Shaping a minibinder against a DUF47 family protein

The binder covered a helical surface, part hydrophobic and part charged, on a DUF47 family protein from unclassified Candidatus Bathyarchaeota. Every structure and binding outcome here was computed, and none was measured.

The target: MSLLPFSLLRRGRNERDEAVSAFLSEVRSNVRLIATSLTRISELKSRFGLYEEELKSQLEITVSELKNLRELLEERKTILNGLDGDSYNAVKVMEAYSIISESEGVSFVDENADRILRAARWCDGNLTKALKNLRESER

The starting binder, 72 residues long: MSEKEEALQRAIEALAERMGVEPEEIAEEVDSLEEDEKPNKLVDFVFTNPAISPIEDFLDLFDLLMDAFEDN

The predicted pose of the binder on its target:
């Protein structure tokens, strides 16, 4: 077994940028799913109890989506810890929510839905900007 | 003073209290930045400061910062 895989011997910025770009894209996709679910929760809450079963189901889905995000971030911890600036901070805000949500469950998401949605939208914006910058720098 | 300027001042004061510094020190760090750079710089203070230890305090400070920079 090679101690140094060929991809590690290649020092091209292109391969590192591709790995970072793929990671940021995957995080943004998860964050967008979470934001969609939280928007639905806000809509269901405006109905004053008419949709309690659907609200409960959507809360459970949102907790699962946040857990999936936390798992992704743990699996890709080396890439996450190598991010700089705005991308790092944006992902860390969502990591914080994902950790608490996994521990406290639906009651946390229910009580904090608007706060989490605000953070998700901020994260989406920062990751979108970072992805655009990465593609422009490849030229 | 606008609502956004007041929200920013509140966020700076809350952050300074948790960091154990004067608000002016934080204000000086951000005053030279473009307006679109200020939110992320202030969030960076939250993430890099060991005195902000409970995760809930971090999220509360993030909310204060978003009040300063989010459209109303």
């Amino acid at each position: 077994m090679s101690l140094l895989p060929f991809s590690l011997l290649r020092r091209g910025r292109n391969e590192r940028d591709e790995a970072v770009s793929a990671f940021l894209s995957e995080v943004r996709s998860n964050v967008r799913l979470i934001a969609t679910s939280l928007t639905r929760i806000s809509e269901l809450k405006s109905r004053f109890g008419l949709y309690e079963e659907e609200l409960k189901s959507q809360l459970e889905i949102t907790v699962s989506e946040l857990k999936n995000l936390r798992e992704l971030l743990e699996e890709r911890k080396t890439i996450l810890n190598g991010l700089d600036g705005d991308s790092y901070n944006a992902v860390k805000v969502m990591e914080a929510y994902s950790i608490i949500s996994e521990s406290e469950g639906v009651s946390f998401v229910d009580e904090n839905a608007d706060r989490i949605l605000r953070a998700a939208r901020w994260c989406d914006g920062n990751l979108t900007k970072a992805l655009k910058n990465l593609r422009e720098s490849e030229r | 003073m606008s609502e956004k300027e007041e929200a920013l001042q509140r966020a700076i004061e809350a952050l300074a209290e948790r960091m154990g510094v004067e608000p002016e020190e934080i204000a000086e760090e951000v005053d030279s930045l473009e307006e679109d750079e200020k939110p992320n710089k202030l969030v960076d203070f939250v993430f890099t400061n060991p005195a902000i230890s409970p995760i809930e305090d971090f999220l509360d400070l993030f909310d204060l910062l978003m009040d300063a920079f989010e459209d109303n």

The binder's third and fourth helices faced target residues between D86 and N126. In what follows, changed residues belong to the binder and their partners to the target. Only improvements were carried forward.

1. We began with F47Y and L59F. F47, on the third helix, lay against N89, K92 and V93, while L59, on the fourth, touched A96 and Y97. With these changes, the binder's predicted hold loosened. No reliable bound arrangement emerged. The added hydroxyl or the bulkier ring may have fitted badly, but the pair could not tell us which.

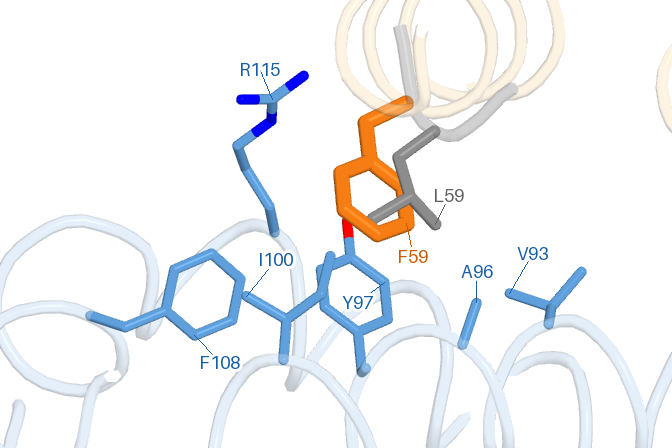
L59F near target A96 and Y97, with the old side chain gray, the new one orange and target residues blue. In every panel, a dashed line is a polar contact in that particular model; a bond that most other predictions lack is treated as absent in the text.

2. Next came I55P and L59I on the fourth helix, where I55 touched A96 and I100, and L59 touched A96 and Y97. The modelled interaction gained strength, making this the best design so far. Proline preserved the contacts at 55, while I59 added I100 and F108. Isoleucine branches closer to the backbone and may have filled this hydrophobic patch better, although proline could share the credit.

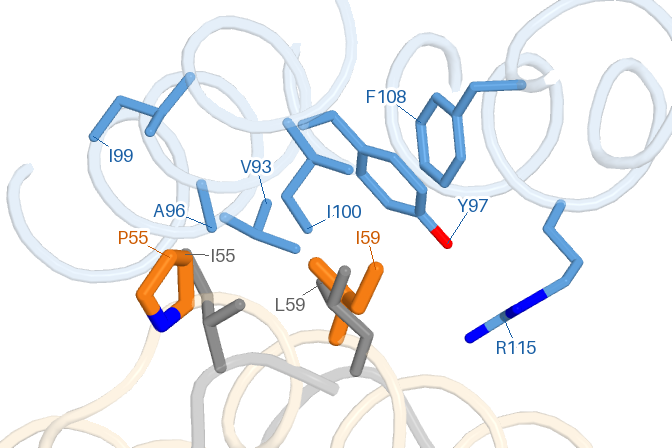
L59I and I55P near target A96, Y97, I100 and F108.

3. F58N and I59R replaced a ring that grazed A96 and the isoleucine nestled against A96, Y97, I100 and F108. Relative to the best design so far, this was predicted to be a much poorer binder. It had no dependable placement. Burying arginine's charge among hydrophobic residues was a likely cost, though F58N was not tested separately.

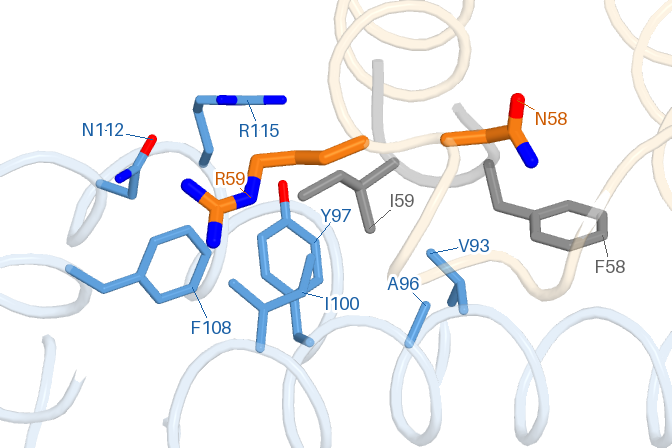
I59R and F58N overlaid on the earlier pose, near target A96, Y97 and I100.

4. D67E lengthened a fourth-helix side chain that formed a salt bridge with R118. The predicted effect on affinity was detrimental. Glutamate only brushed R118, and the binder's E70 stopped packing there too. The charge was the same, so the extra carbon probably misplaced the carboxylate.

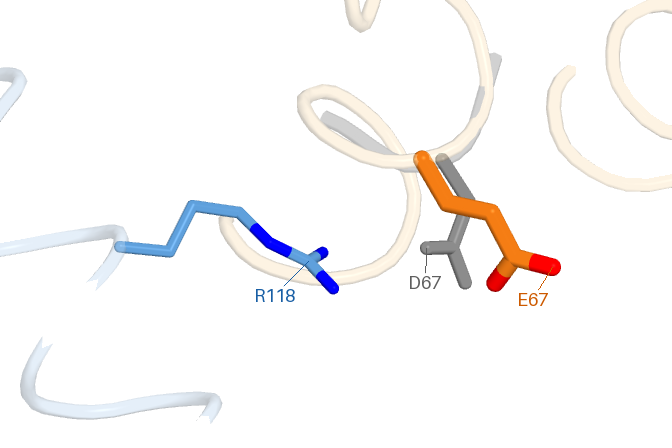
D67E beside target R118.

5. This variant combined P39E, N40Q and D60R. On the third helix, P39 had no stable partner and N40 by now only grazed D86; on the fourth, D60 paired with R115. What we got was an improvement in predicted binding, and all three were kept. E39 lightly touched W122, and Q40 brushed D86, W122 and N126. R60 lost the salt bridge, but the binder's D63 gained a hydrogen bond to Y97. These modest contacts did not clearly explain the gain.

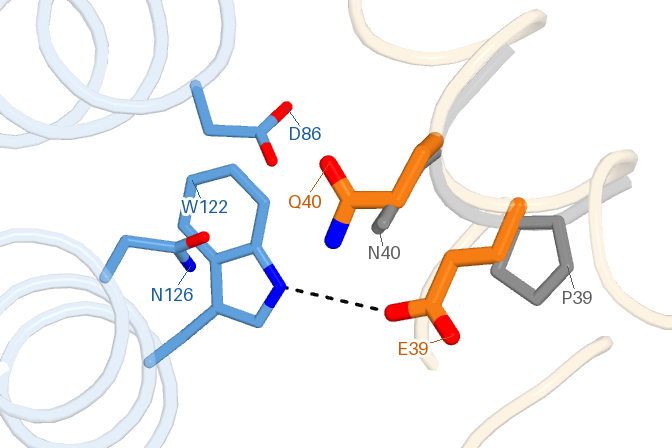
N40Q and P39E near target D86, W122 and N126.

6. Then came E39K, E56Q and I59V. E39 skimmed W122, E56 lay on I100 near the like-charged E104, and I59 occupied the hydrophobic patch. The predicted hold was about unchanged, so the variant was set aside. K39 still skimmed W122, Q56 kept I100 without the repulsion, and the smaller V59 lost F108. Gains and losses may have cancelled.

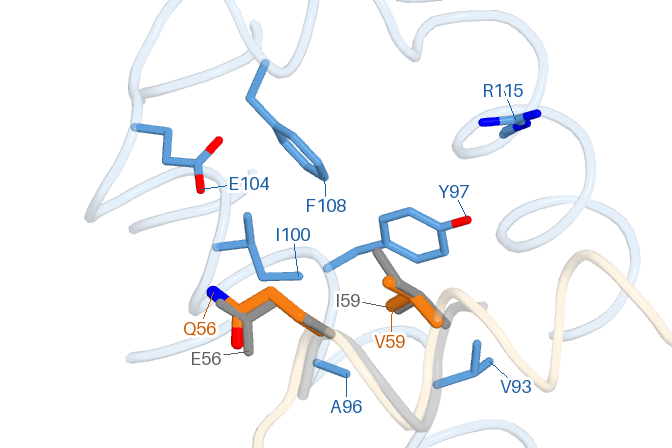
I59V and E56Q near target I100, E104 and F108.

7. F58R, on its own, replaced the ring that had only slight contact with A96. The computed interaction strengthened, giving a new best design so far. R58 sat near K92, a like charge, which hardly explained the benefit. Elsewhere, the binder's Q40 settled against D86 and W122 and hydrogen-bonded to N126, so the gain may have been indirect.

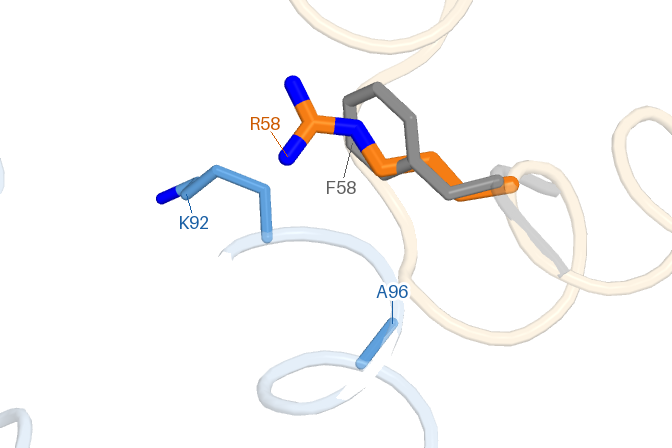
F58R near target K92 and A96.

8. E39A, E56L and R60A removed three charges. E39 now hydrogen-bonded to W122, E56 rested on I100 near E104, and R60 had no lasting partner. The result was a far poorer binder in the prediction, with no trustworthy bound structure. Losing the hydrogen bond, or polar side chains suited to the interface's rim, might have mattered, but no single change could be blamed.

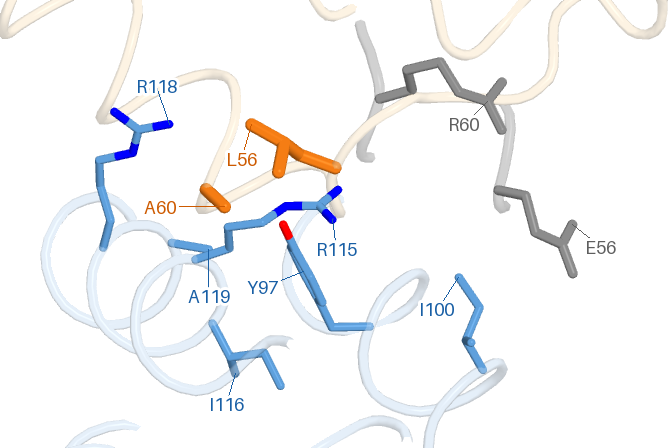
E56L and R60A overlaid on the earlier pose, near target I100 and R115.

9. E39A returned with E70D and N72L, both in the binder's tail. E39 bonded to W122, E70 grazed R118, and N72 had no regular contact. Essentially no effect on affinity was expected, and the changes were dropped. A39 and D70 had no steady partners, and the binder's Q40 lost its contacts. However, L72 packed on W122 and the binder's D71 paired with R118, perhaps compensating. The hydrogen bond from 39 was evidently dispensable here.

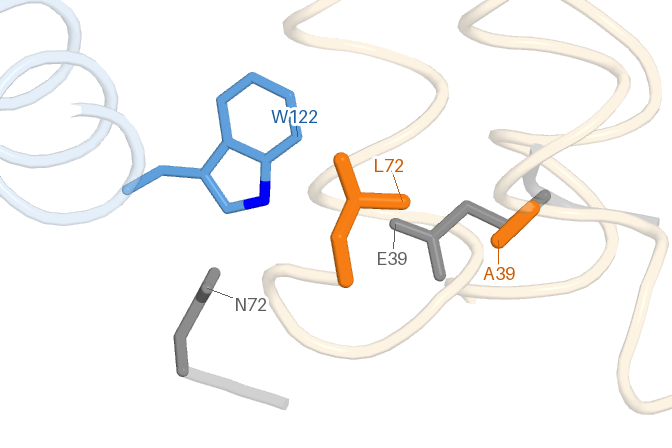
N72L and E39A near target W122, with the old binder overlaid on the new pose.

10. F47K exchanged the ring lying on K92 and V93 for a flexible, positive chain. That brought a steep decline in predicted binding, and the binder could not be placed with confidence. Lysine presumably covered V93 poorly while bringing a like charge toward K92.

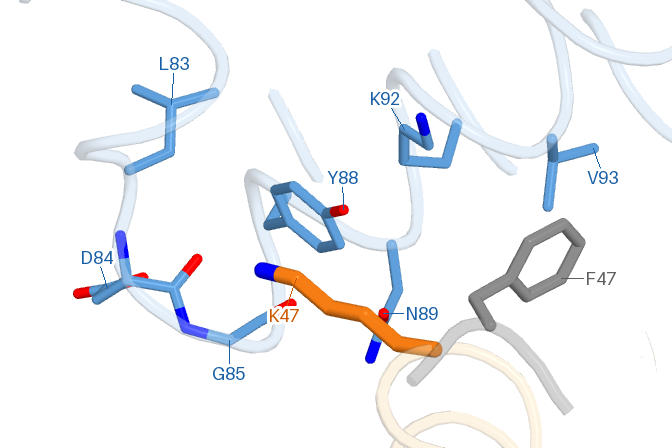
F47K overlaid on the earlier pose, near target N89, K92 and V93.

11. F47Y added a hydroxyl to that same ring against K92 and V93, while R60K changed a residue without a steady partner. The modelled hold loosened sharply, leaving no convincing complex. Since R60K was conservative and F47Y had also featured in the first variant, suspicion fell on a hydroxyl that was hard to accommodate, though it was never tested alone.

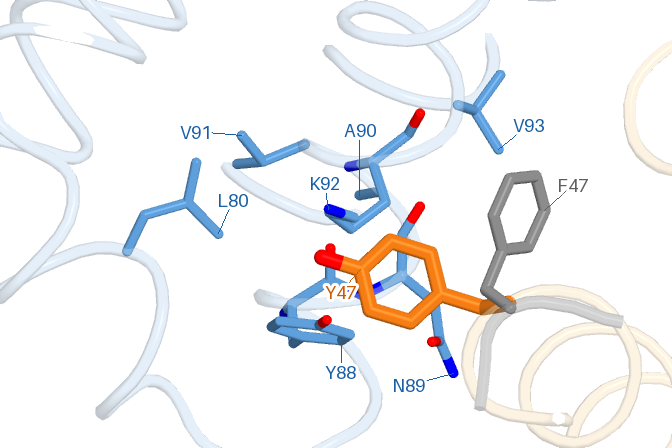
F47Y overlaid on the earlier pose, near target N89, K92 and V93.

12. F47E put a negative charge in place of the ring on K92 and V93. The predicted interaction lost much of its strength, again without a reliable arrangement. Any attraction to K92 apparently could not replace the packing. With both charges disfavored, this site seemed to need a nonpolar surface.

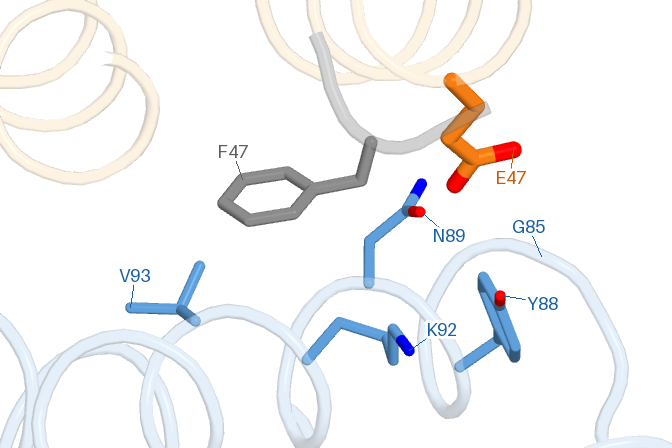
F47E overlaid on the earlier pose, near target N89, K92 and V93.

13. K4R changed a first-helix residue with no steady target contact, and I59L altered the side chain touching A96, Y97, I100 and F108. This made a poorer binder, as modelled. R4 also lacked a partner, while L59 kept A96 and Y97 but lost I100 and F108. That mirrored the second variant, suggesting that shape mattered as well as hydrophobicity.

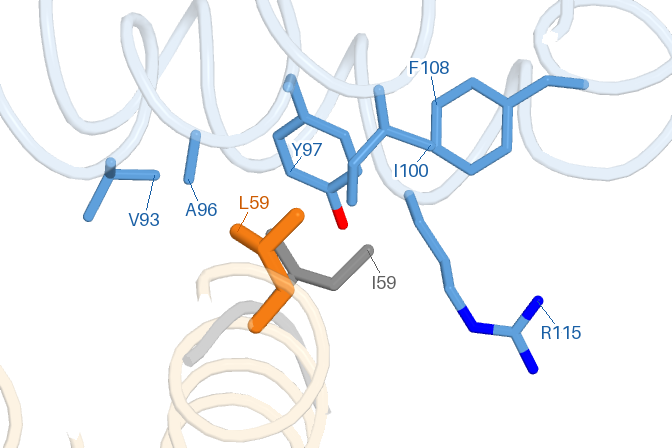
I59L near target A96, Y97, I100 and F108.

14. Q40W and F62I came together. Q40 touched D86 and W122 and hydrogen-bonded to N126, while F62, on the fourth helix, lay against V93, A119 and W122. The computed effect on affinity was strongly detrimental, and no credible placement remained. Tryptophan may have crowded a polar site, or isoleucine may have left a gap where the ring had been.

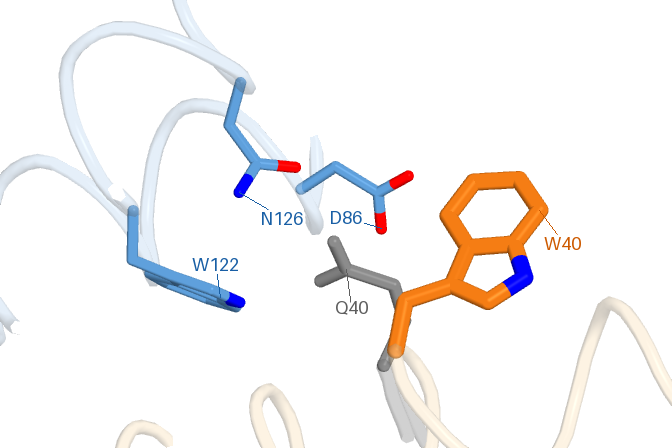
Q40W overlaid on the earlier pose, near target D86, W122 and N126.

15. R58H and I59D changed the arginine near K92 and the isoleucine in the patch around A96 and I100. We got a large drop in predicted binding, with the binder's position left uncertain. Burying aspartate would be costly, echoing arginine at 59, although histidine's part was unresolved.

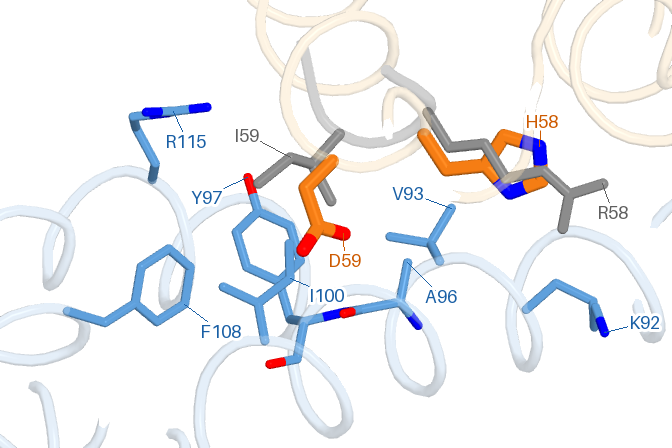
I59D and R58H overlaid on the earlier pose, near target K92, A96 and I100.

16. N49S, in a loop, and R60D, on the fourth helix, changed residues without stable target contacts. The predicted hold tightened, and both were kept. S49 still had no partner, but D60 restored the salt bridge to R115, and the binder's I59 now touched R115 too. That pairing was the likelier cause, suggesting that the fifth variant had improved despite D60R.

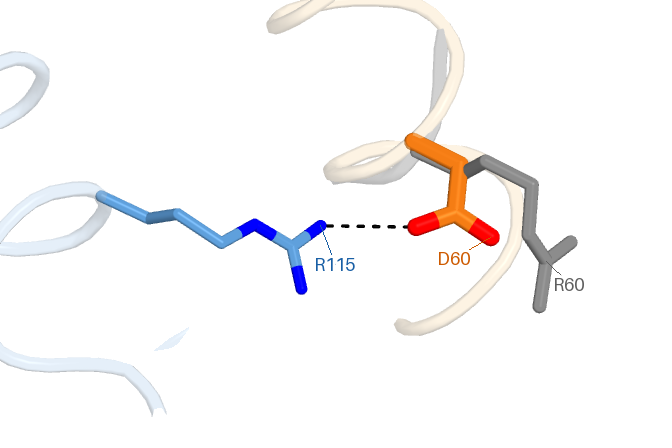
R60D beside target R115.

This last variant was the best overall, with a confidently modelled interface and far better predicted binding than the start. It carried P39E, N40Q, N49S, I55P, F58R and L59I.

Its sequence: MSEKEEALQRAIEALAERMGVEPEEIAEEVDSLEEDEKEQKLVDFVFTSPAISPPEDRIDLFDLLMDAFEDN

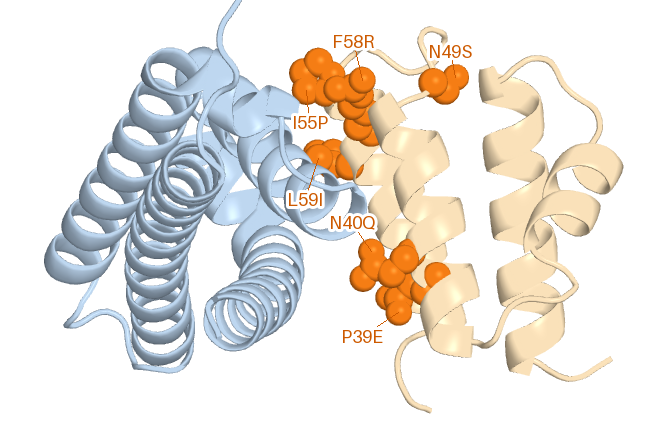
The final complex, with the target pale blue, the binder pale orange and side chains differing from the start as orange spheres.

So what did this target want? The predictions favored a hydrophobic center: binder F47 on target K92 and V93, and a branched I59 reaching A96, Y97, I100 and F108. Binder P55 extended that cover, while F62, V43 and M66 lay against target W122. Around the center, they favored acidic binder residues D60, D63, D67 and E70 facing target R115 and R118, and a polar Q40 reaching target N126. Arginine was preferred to phenylalanine at binder position 58, for unclear reasons. The predictions argued against either charge at 47 and a longer acid at 67, and, from combined changes only, against tyrosine at 47, leucine, phenylalanine or a charge at 59, and replacing Q40 and F62 together.